Antibody Fv edits against a bacterial ribonuclease P protein

This site asks an antibody to satisfy opposite charges at close quarters. Its helical surface mixes aspartates with lysines and arginine, with a nonpolar patch among them, so a side chain that suits one neighbor may repel the next. The target is the protein component of ribonuclease P, from a bacterium of the Terrabacteria group. All structures and binding effects here are model predictions, and none is an experimental measurement.

Target sequence: MRRVVKREHRILKNEQFQNIIKNGKLTKTPLCYGYFAPNELETLRVGVAVSKKIGNAVTRNKIKRQIKAIVRPYIKTHTGDFIIVAKKEINNSSFGDLVDAIAKIFDSNGD

Starting Fv: VH: EVQLQQSGPVLVKPGASVKISCKASGYTFTSHDMHWVRQSNGKSLEWIGRIDPSDGETSYKHNFKDKASLTVDKSSSTAYMELHSLTSEDSAVYYCARGSGYYWGQGTTLTVSS VL: QAVVTQESALTTSPGETVTLTCRSSTGAVTEDQLVNWVQEKPDHLFTGLIAGTFYRYPGVPARFSGSLIGDKAALTITGAQTEDEAIYFCALVHGLHSVFGGGTKLTVL

Predicted starting complex, target first:
Amino acid sequence: MRRVVKREHRILKNEQFQNIIKNGKLTKTPLCYGYFAPNELETLRVGVAVSKKIGNAVTRNKIKRQIKAIVRPYIKTHTGDFIIVAKKEINNSSFGDLVDAIAKIFDSNGD
Amino acid sequence: EVQLQQSGPVLVKPGASVKISCKASGYTFTSHDMHWVRQSNGKSLEWIGRIDPSDGETSYKHNFKDKASLTVDKSSSTAYMELHSLTSEDSAVYYCARGSGYYWGQGTTLTVSS
Amino acid sequence: QAVVTQESALTTSPGETVTLTCRSSTGAVTEDQLVNWVQEKPDHLFTGLIAGTFYRYPGVPARFSGSLIGDKAALTITGAQTEDEAIYFCALVHGLHSVFGGGTKLTVL
């Protein structure tokens, strides 16, 4: 699967990214933080942040792909802008643990 | 080594309540949700609910909202499920499972009989 | 409510490739529907195999793979072994909630 989340469902501009982090609703999980802001597009958009402290470029890109794969099912059921920020604990977790963490972020936001 | 050790089998009368325990070891208890699932004889598995041990937040399948109560004790790394107003239809094997079901407890057989 | 359907039983032989399927009553199982696979061995020994349709858990042998085939999720065992004799459940993941299939009993003779 080359592109799990299409361009219209991604947050691409830095100012949007920073505004959501600054002003959005925070959901904390053991593996990641979720920031949510409603949008006027009635569509789901997702940004993923994985800092250099998490790992090298290969590791960071793997984590981004995993998060995007987990988010894909929510495109049909959720709207709004979400930023998902990885925590270092993600390196000692399974894919299933990450599914649970991300589900908490979407459970109370954007549906 | 991750282990989820559940309490032993329980035989009770209709109308009773029971509390099933699930003691976790081999990982940081507060870092993963604990899920509860039951299996009736000859039936598919049925998701009951989950709890986040870090803050006690729960979610339940709608038909279990009044049947099950999930709690944790962080100091003993133990998750609990209390089942209320039991009927024979609640007789099943009950499991705790970490996350999306990577690690499972050994199951607790509940028999509700008059 | 979705009904999740699996083959009730399958028989294979050591070294053979066998594929178990997982169908949803609500429509095709696509990348928009995460599927988990778990194995039950005697007595009540449950182990997770696959999360999110494709991803093996640590320690799961490479002969197990998850995929989408047609409108179903699939678990394929490439080169089945006698210890693979078990009951296999799939589950459709809906947020924090899962809907399980009825399970497939795999016999390896």
């Amino acid at each position: 699967m080359r592109r799990v989340v299409k361009r219209e469902h991604r947050i691409l501009k830095n100012e949007q990214f920073q505004n959501i982090i600054k002003n959005g609703k925070l959901t904390k999980t053991p593996l990641c933080y979720g920031y949510f802001a409603p949008n006027e597009l009635e569509t789901l958009r997702v940004g993923v942040a994985v800092s250099k402290k998490i790992g090298n470029a290969v590791t960071r890109n793997k984590i981004k792909r995993q998060i995007k794969a987990i988010v894909r099912p929510y495109i049909k059921t959720h709207t709004g802008d979400f930023i998902i920020v990885a925590k270092k604990e993600i390196n000692n977790s399974s894919f299933g643990d990450l599914v649970d963490a991300i589900a908490k972020i979407f459970d109370s936001n954007g549906d | 080594e991750v282990q989820l050790q559940q309490s032993g089998p329980v035989l009770v009368k209709p109308g009773a309540s029971v509390k099933i325990s699930c003691k976790a070891s081999g990982y940081t208890f507060t870092s993963h949700d604990m899920h509860w699932v039951r299996q009736s004889n000859g039936k598919s598995l049925e998701w009951i609910g989950r709890i986040d041990p870090s803050d006690g937040e729960t979610s339940y399948k709608h038909n279990f909202k009044d049947k099950a109560s999930l709690t944790v004790d962080k100091s003993s790394s133990t998750a609990y499920m209390e089942l209320h107003s039991l009927t024979s239809e609640d007789s099943a094997v009950y499991y705790c499972a970490r996350g999306s079901g990577y690690y499972w407890g050994q199951g607790t057989t509940l028999t509700v009989s008059s | 409510q979705a009904v999740v359907t699996q083959e009730s039983a399958l028989t294979t032989s050591p070294g053979e490739t066998v594929t178990l399927t997982c169908r949803s009553s609500t429509g095709a199982v696509t990348e928009d529907q995460l599927v988990n696979w778990v194995q039950e061995k005697p007595d009540h020994l449950f182990t997770g195999l696959i999360a999110g349709t494709f991803y093996r858990y640590p320690g799961v042998p490479a002969r197990f793979s998850g995929s989408l085939i047609g409108d179903k999720a699939a678990l394929t065992i490439t080169g089945a072994q006698t210890e693979d004799e078990a009951i296999y459940f799939c589950a459709l993941v809906h947020g924090l909630h899962s809907v399980f299939g009825g399970g497939t009993k795999l016999t390896v003779l």

Numbering is sequential along each chain. Antibody residues carry VH or VL, and residues without a prefix belong to the target. Each mutant is built from and compared with the template, meaning the best design so far.

1. VH His32→Asn + VH Glu57→Arg. The CDR-H1 histidine lies against Asp97 and hydrogen-bonds to it, while the CDR-H2 glutamate has no steady partner. This mutant is expected to be a stronger binder and becomes the template. VH Asn32 keeps both interactions with Asp97, VH Arg57 grazes Asp107 and Ser108, and VH Asp33 settles against Asp100. Replacing an acid with a base near Asp107 may improve the electrostatics, but either edit could be responsible.

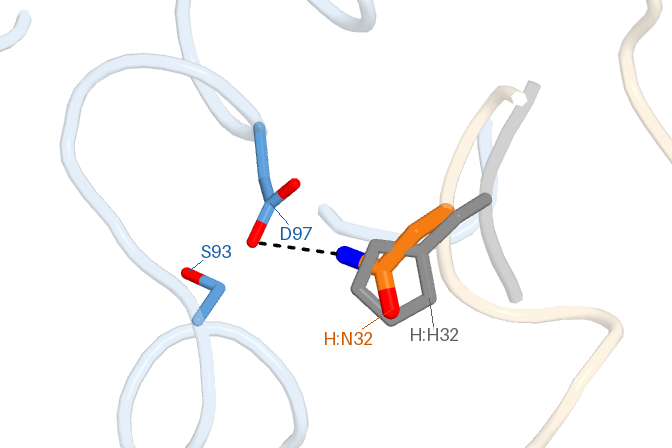
VH His32→Asn beside target Ser93 and Asp97, with the old side chain gray, the new one orange and target residues blue. Throughout, dashed lines are the polar contacts of just the one model drawn; a bond that most other predictions lack is treated as absent in the text.

2. VL Glu31→Tyr + VL Ala51→Gly. The CDR-L1 glutamate brushes Met1, Arg72 and Pro73, and the framework alanine rests on Phe95. Predicted affinity is much lower. VL Tyr31 lies against Arg2 and Arg72, and VL Leu34 gains contact with Ile70, but VL Gly51 hardly reaches Phe95. Losing a methyl group against that ring, or a negative charge near the arginines, may outweigh the new packing.

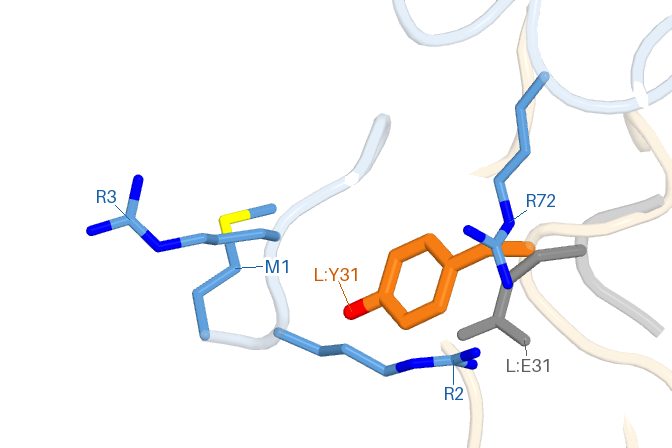
VL Glu31→Tyr with target Met1, Arg2, Arg3 and Arg72.

3. VH Arg98→Lys + VL Leu34→Phe. The CDR-H3 arginine forms a salt bridge with Asp97, and the CDR-L1 leucine sits on Pro73 and Val99. The pair is expected to hurt badly, and the mutant cannot be placed reliably on the target. Lysine keeps the charge but lacks arginine's reach and forked hydrogen bonding, while phenylalanine may overfill the leucine's space. Neither explanation can be checked without a trustworthy complex.

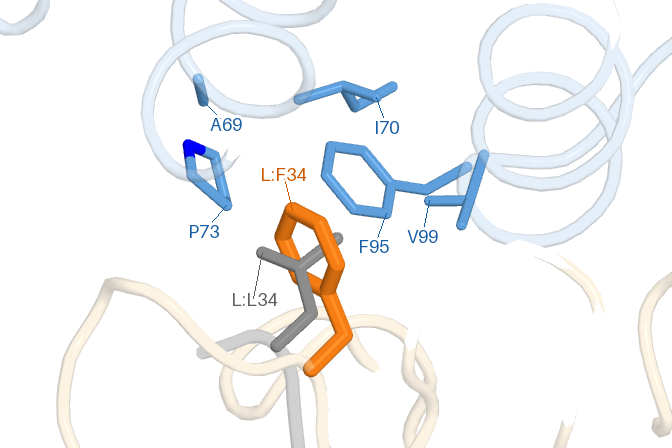
VL Leu34→Phe with target Ala69, Ile70, Pro73, Phe95 and Val99.

4. VH Asp33→Phe + VL Tyr57→Glu. The aspartate pairs with Lys104 but also presses against the like-charged Asp100, and the CDR-L2 tyrosine leans on Ser94. Predicted affinity is about the same, so the template stays. VH Phe33 lies along Lys104, VL Glu57 only skims Ser94, Phe95 and Gly96, and VL Leu96 loses Asp107. Relief from repulsion may offset the lost salt bridge, although the two edits could also mask each other.

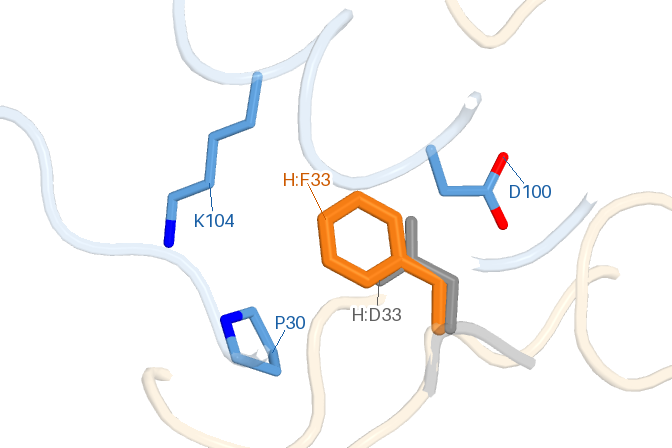
VH Asp33→Phe with target Pro30, Asp100 and Lys104.

5. VL Asp32→Gly. This CDR-L1 aspartate forms salt bridges with Arg72 and Lys76. The mutant is expected to be a weaker binder. Glycine retains only a faint contact with Pro73, and VH Tyr102 loses its packing against Ser94. Since the edit stands alone, it suggests that a carboxylate facing these basic residues is valuable, though glycine may also loosen the loop.

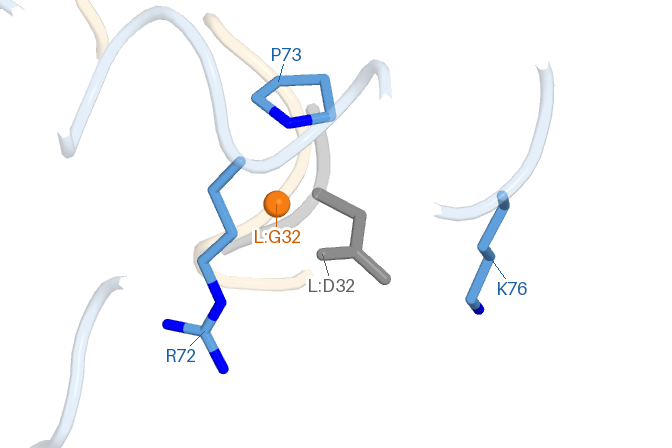
VL Asp32→Gly with target Arg72, Pro73 and Lys76.

6. VH Arg50→Glu. The CDR-H2 arginine sits close to Lys104, another positive charge. Reversing its charge makes predicted affinity far lower, and no dependable binding arrangement emerges. The arginine's contacts do not explain this. One possibility is that it balances the nearby acids, VH Asp33, VH Asp52 and target Asp100, and that glutamate overloads the region with negative charge.

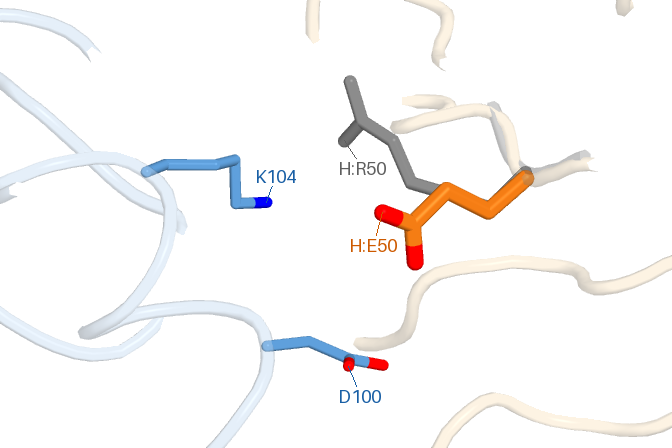
VH Arg50→Glu laid onto the template's pose, with target Asp100 and Lys104.

7. VH Gly99→Ser. The CDR-H3 glycine lightly contacts Gly96, Asp97 and Asp100. The edit is expected to help, and it is carried forward in the new template. Serine hydrogen-bonds to Ser94 and Asp97, while the neighboring VH Ser100 gives up its bond to Asp100. A small hydroxyl side chain probably reaches these polar partners without crowding the start of the target helix.

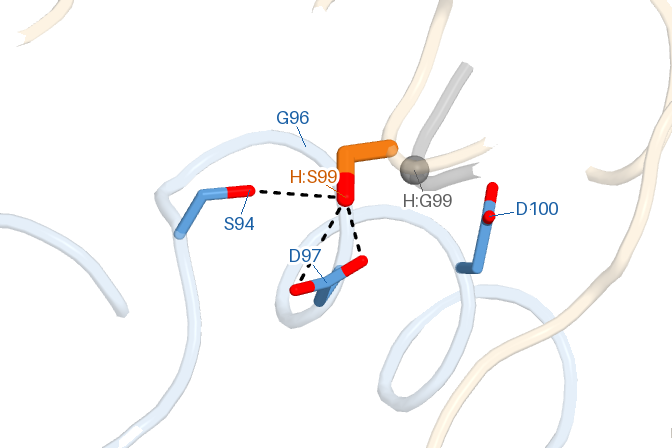
VH Gly99→Ser with target Ser94, Gly96, Asp97 and Asp100.

8. VL Asp32→Glu + VL Tyr55→Arg. The aspartate bridges Arg72 and Lys76, and the CDR-L2 tyrosine lies against Phe95. A weaker binder is expected. VL Glu32 still touches both basic residues but keeps a salt bridge only to Lys76. VL Arg55 stays against Phe95, and VH Ser99 nestles against Asp97. The longer acid may fit the basic pair less well, or arginine may be a poorer partner for Phe95.

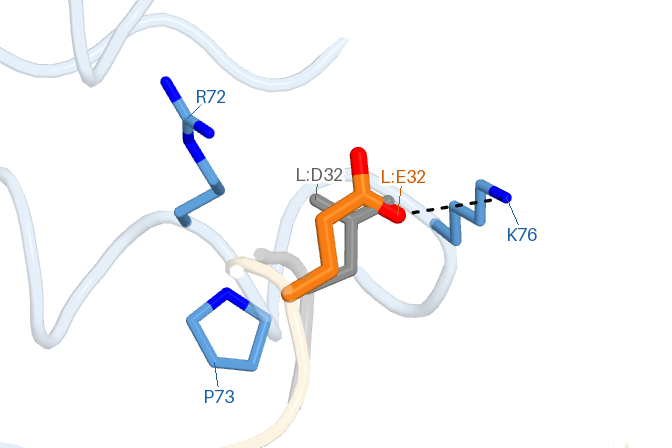
VL Asp32→Glu with target Arg72, Pro73 and Lys76.

9. VH Asp33→His + VL Tyr55→Met. The aspartate lies against Asp100 and pairs with Lys104, while the tyrosine contacts Phe95. Predicted affinity is lower, and the antibody shifts on the target. VH His33 meets Ala103 and Lys104 and hydrogen-bonds to Asp107, and VL Met55 remains on Phe95. The backbones of VH Thr30 and VH Ser31 now bond to Lys104, and VH Asn32 bonds to Asp100. However, CDR-L1 loses its salt bridge to Lys76 and some packing against Arg72 and Val99, so the VH gains seem to come at VL's expense.

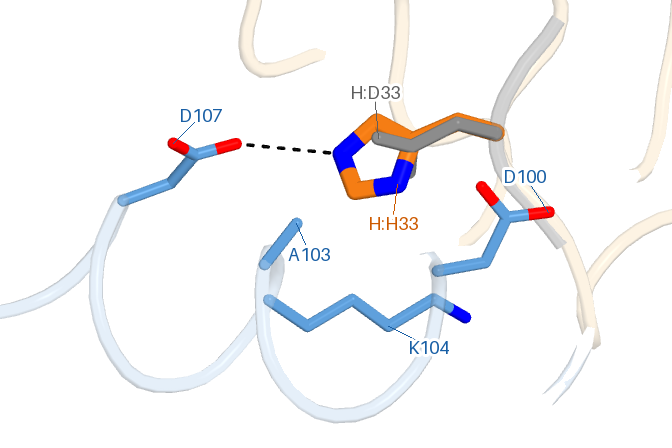
VH Asp33→His, with the old binder laid onto the new pose, beside target Asp100, Ala103, Lys104 and Asp107.

10. VH Ser54→Pro + VL Leu34→Gln. The CDR-H2 serine just reaches Pro30, and the leucine covers Ile70, Pro73 and Val99. This mutant is expected to be a far weaker binder, with its position on the target uncertain. Glutamine would put a polar amide against nonpolar side chains, and proline could distort CDR-H2. Both replacements of VL Leu34 so far have fared badly, though each came with another edit.

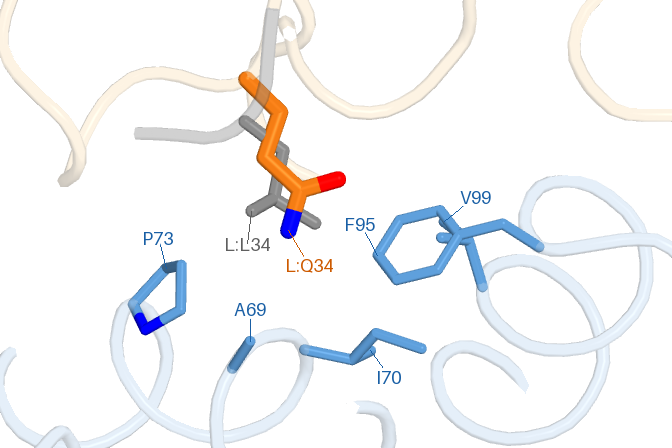
VL Leu34→Gln with target Ala69, Ile70, Pro73, Phe95 and Val99.

11. VH Asp52→Val + VL Asp32→Asn. The VH aspartate forms a salt bridge with Lys104, and the VL aspartate does so with Arg72 and Lys76. Together the edits are expected to hurt severely. VH Val52 merely rests against Lys104, VL Asn32 holds Arg72 through packing and a hydrogen bond, and VL Leu34 loses Val99. New links form from VH Arg50 to Asp107, VH Arg57 to Ser108 and VL Glu31 to Arg2. These apparently cannot make up for removing charge pairs on both sides of the interface.

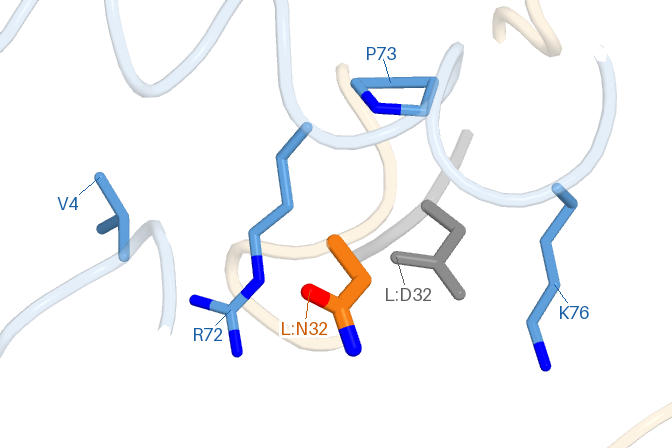
VL Asp32→Asn with target Val4, Arg72, Pro73 and Lys76.

12. VH Ser99→Lys + VH Tyr102→Phe. In CDR-H3, the serine hydrogen-bonds to Ser94 and Asp97, and the tyrosine grazes Ser94. Predicted affinity is sharply lower, and the complex cannot be modelled with confidence. Although lysine's charge complements Asp97, its length may not fit where glycine and serine do. The missing tyrosine hydroxyl could also contribute.

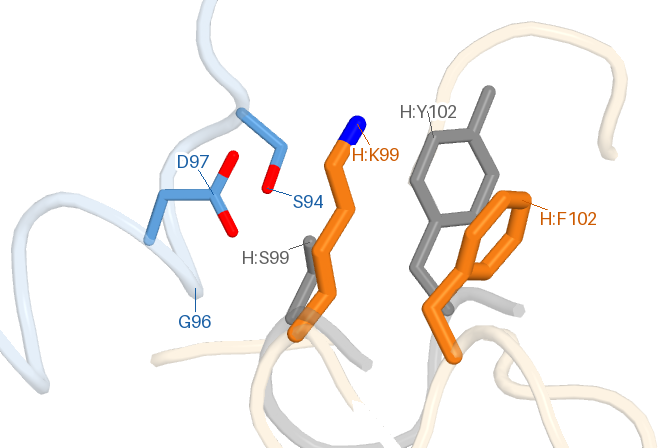
VH Ser99→Lys + VH Tyr102→Phe with target Ser94, Gly96 and Asp97.

13. VH Ser31→Arg + VL Val93→Ile. The CDR-H1 serine brushes Pro30 and Leu31, and the CDR-L3 valine has slight contact with Val99. Predicted affinity is essentially unchanged, and neither edit is kept. VH Arg31 reaches Glu89 without forming a salt bridge, while VL Ile93 remains marginal to Val99. Both positions seem to accept a larger side chain with little return.

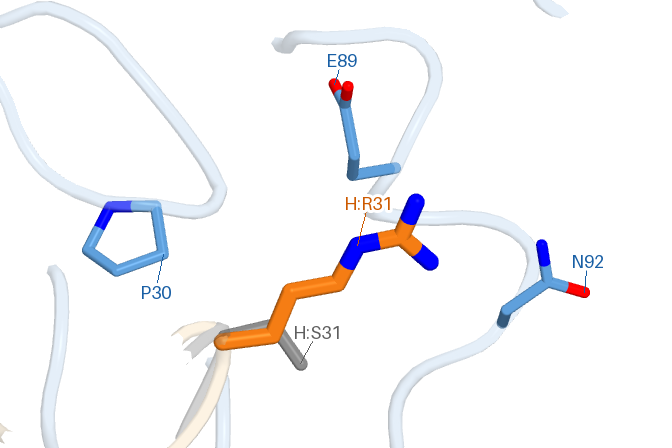
VH Ser31→Arg with target Pro30, Glu89 and Asn92.

14. VH Ser99→Glu + VL Gly95→Arg. The serine bonds to Ser94 and Asp97, and the CDR-L3 glycine lightly touches Tyr74 and Ala103. A much weaker binder is expected, and no credible placement is found. Glutamate would bring bulk and negative charge close to Asp97 and Asp100. Arginine in place of glycine could separately crowd the target or strain its own loop.

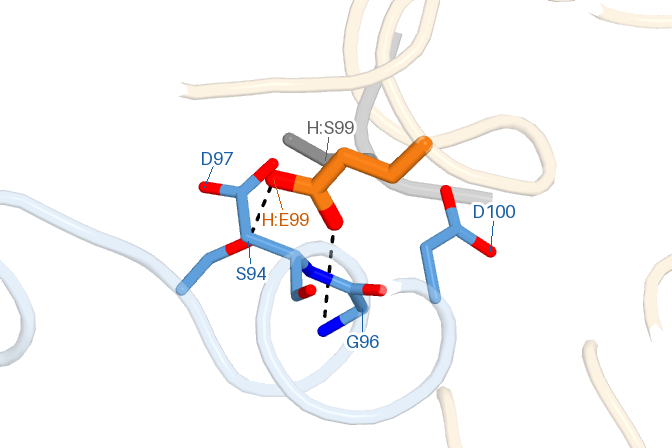
VH Ser99→Glu with target Ser94, Gly96, Asp97 and Asp100.

15. VH Asp52→Tyr + VH Ser99→Asn. The aspartate pairs with Lys104, and the serine hydrogen-bonds to Ser94 and Asp97. These edits are expected to hurt greatly, leaving the binding geometry unresolved. Tyrosine removes a charge partner for Lys104, and even asparagine may be too large at VH 99. Basic, acidic and neutral replacements of that serine have all appeared in much poorer mutants, which points to size, although none was tested alone.

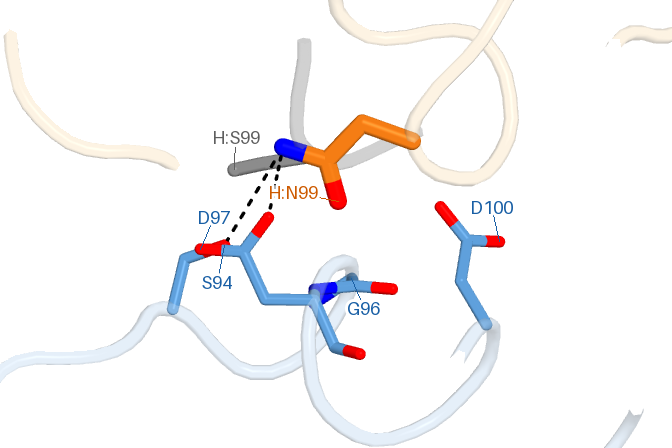
VH Ser99→Asn with target Ser94, Gly96, Asp97 and Asp100.

16. VH Ser31→Asn + VH Tyr102→Glu. The serine skims Pro30 and Leu31, and the tyrosine makes only glancing contact with Ser94. Predicted affinity is higher, and both edits enter the template. VH Asn31 lies against Glu89, VH Glu102 hydrogen-bonds to Ser94, and VH Ser100 recovers its bond to Asp100. The added hydrogen bonding plausibly outweighs the new acid's proximity to Asp97, but the share of each edit is unknown.

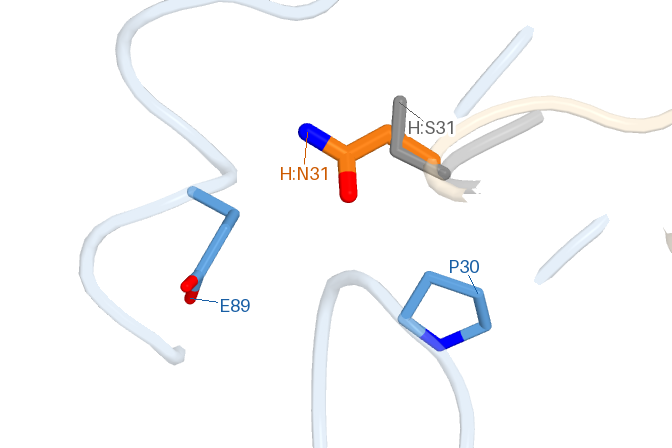
VH Ser31→Asn with target Pro30 and Glu89.

17. VH Arg50→Ile + VL Ala51→His. The arginine is near the like-charged Lys104, and the alanine rests on Phe95. The mutant is expected to be a weaker binder. VH Ile50 touches Asp100, while VL His51 keeps the Phe95 contact and hydrogen-bonds to the Gly96 backbone. VL Tyr57 loses Ser94, and VH Glu102 is no longer close to Asp97. As with glutamate at VH 50, removing the positive charge may upset the local balance, though the larger histidine could also displace its neighbors.

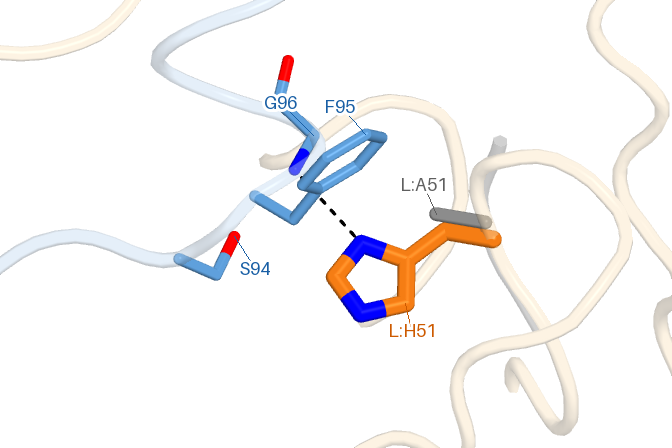
VL Ala51→His with target Ser94, Phe95 and Gly96.

18. VH Asp33→Tyr. The aspartate contacts Asp100 and forms a salt bridge with Lys104. On its own, this edit is expected to hurt. Tyrosine spreads across Asp100, Ala103 and Lys104 and hydrogen-bonds to Asp107. The backbones of VH Thr30 and VH Asn31 bond to Lys104, and VH Asn31 reaches Pro30. Besides the salt bridge, the mutant loses the VH Ser100 bond to Asp100 and the packing of VH Asn32 against Asp97. Tyrosine and histidine both reach Asp107 and may pull the interface out of register, whereas phenylalanine, in a mutant with unchanged predicted affinity, makes no such bond.

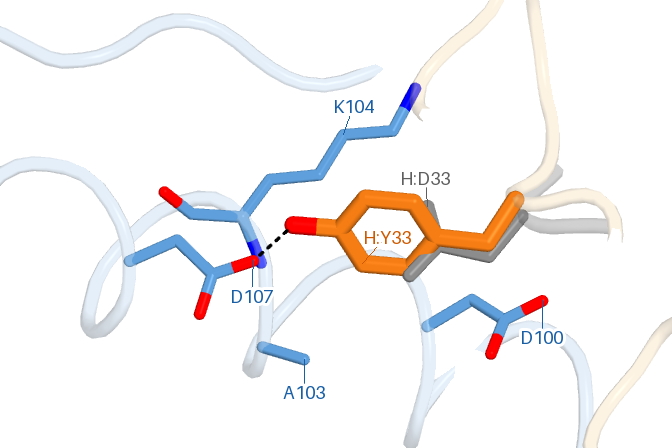
VH Asp33→Tyr, with the old binder laid onto the new pose, beside target Asp100, Ala103, Lys104 and Asp107.

The best design overall is mutant 16, which carries VH Ser31→Asn + VH His32→Asn + VH Glu57→Arg + VH Gly99→Ser + VH Tyr102→Glu. Its predicted affinity is much higher than that of the starting Fv, and its interface is modelled with confidence.

Final Fv: VH: EVQLQQSGPVLVKPGASVKISCKASGYTFTNNDMHWVRQSNGKSLEWIGRIDPSDGRTSYKHNFKDKASLTVDKSSSTAYMELHSLTSEDSAVYYCARSSGEYWGQGTTLTVSS VL: QAVVTQESALTTSPGETVTLTCRSSTGAVTEDQLVNWVQEKPDHLFTGLIAGTFYRYPGVPARFSGSLIGDKAALTITGAQTEDEAIYFCALVHGLHSVFGGGTKLTVL

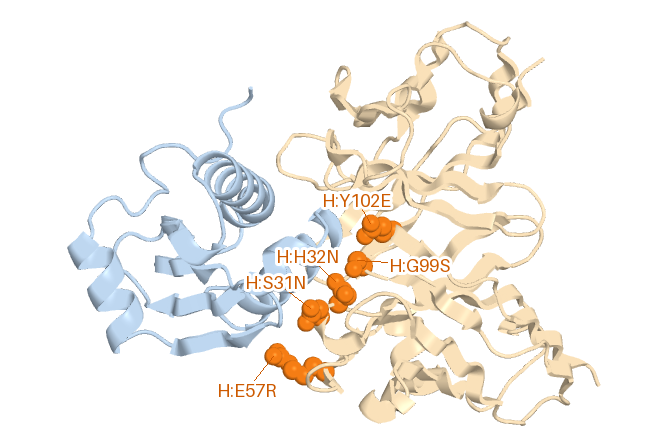
The whole final complex, with the target pale blue, the binder pale orange and side chains that differ from the start as orange spheres.

Around target Ser94, Asp97 and Asp100, the predictions favor a network of mostly compact polar side chains. VH Asn32 and VH Ser99 hydrogen-bond to Asp97, which also pairs with VH Arg98. VH His35 and VH Ser100 bond to Asp100, and VH Glu102 bonds to Ser94. Serine at VH 99 is the only gain traced to a single edit.

For the target's basic residues, the predictions favor aspartates: VL Asp32 facing Arg72 and Lys76, and VH Asp33 and VH Asp52 facing Lys104. They also favor keeping VH Arg50 despite its like-charged neighbor. The nonpolar patch appears best served by VL Leu34 on Pro73 and Val99, with VL Ala51 and VL Tyr55 on Phe95, although that evidence comes from paired edits.

The predictions argue against removing the acid at VL 32, placing an acid at VH 50 or putting tyrosine at VH 33. Less directly, they disfavor residues larger than serine at VH 99, polar or bulkier replacements at VL 34, and loss of the acid at VH 52. New contacts seem to pay best when the salt bridges and nonpolar packing on both chains stay in place.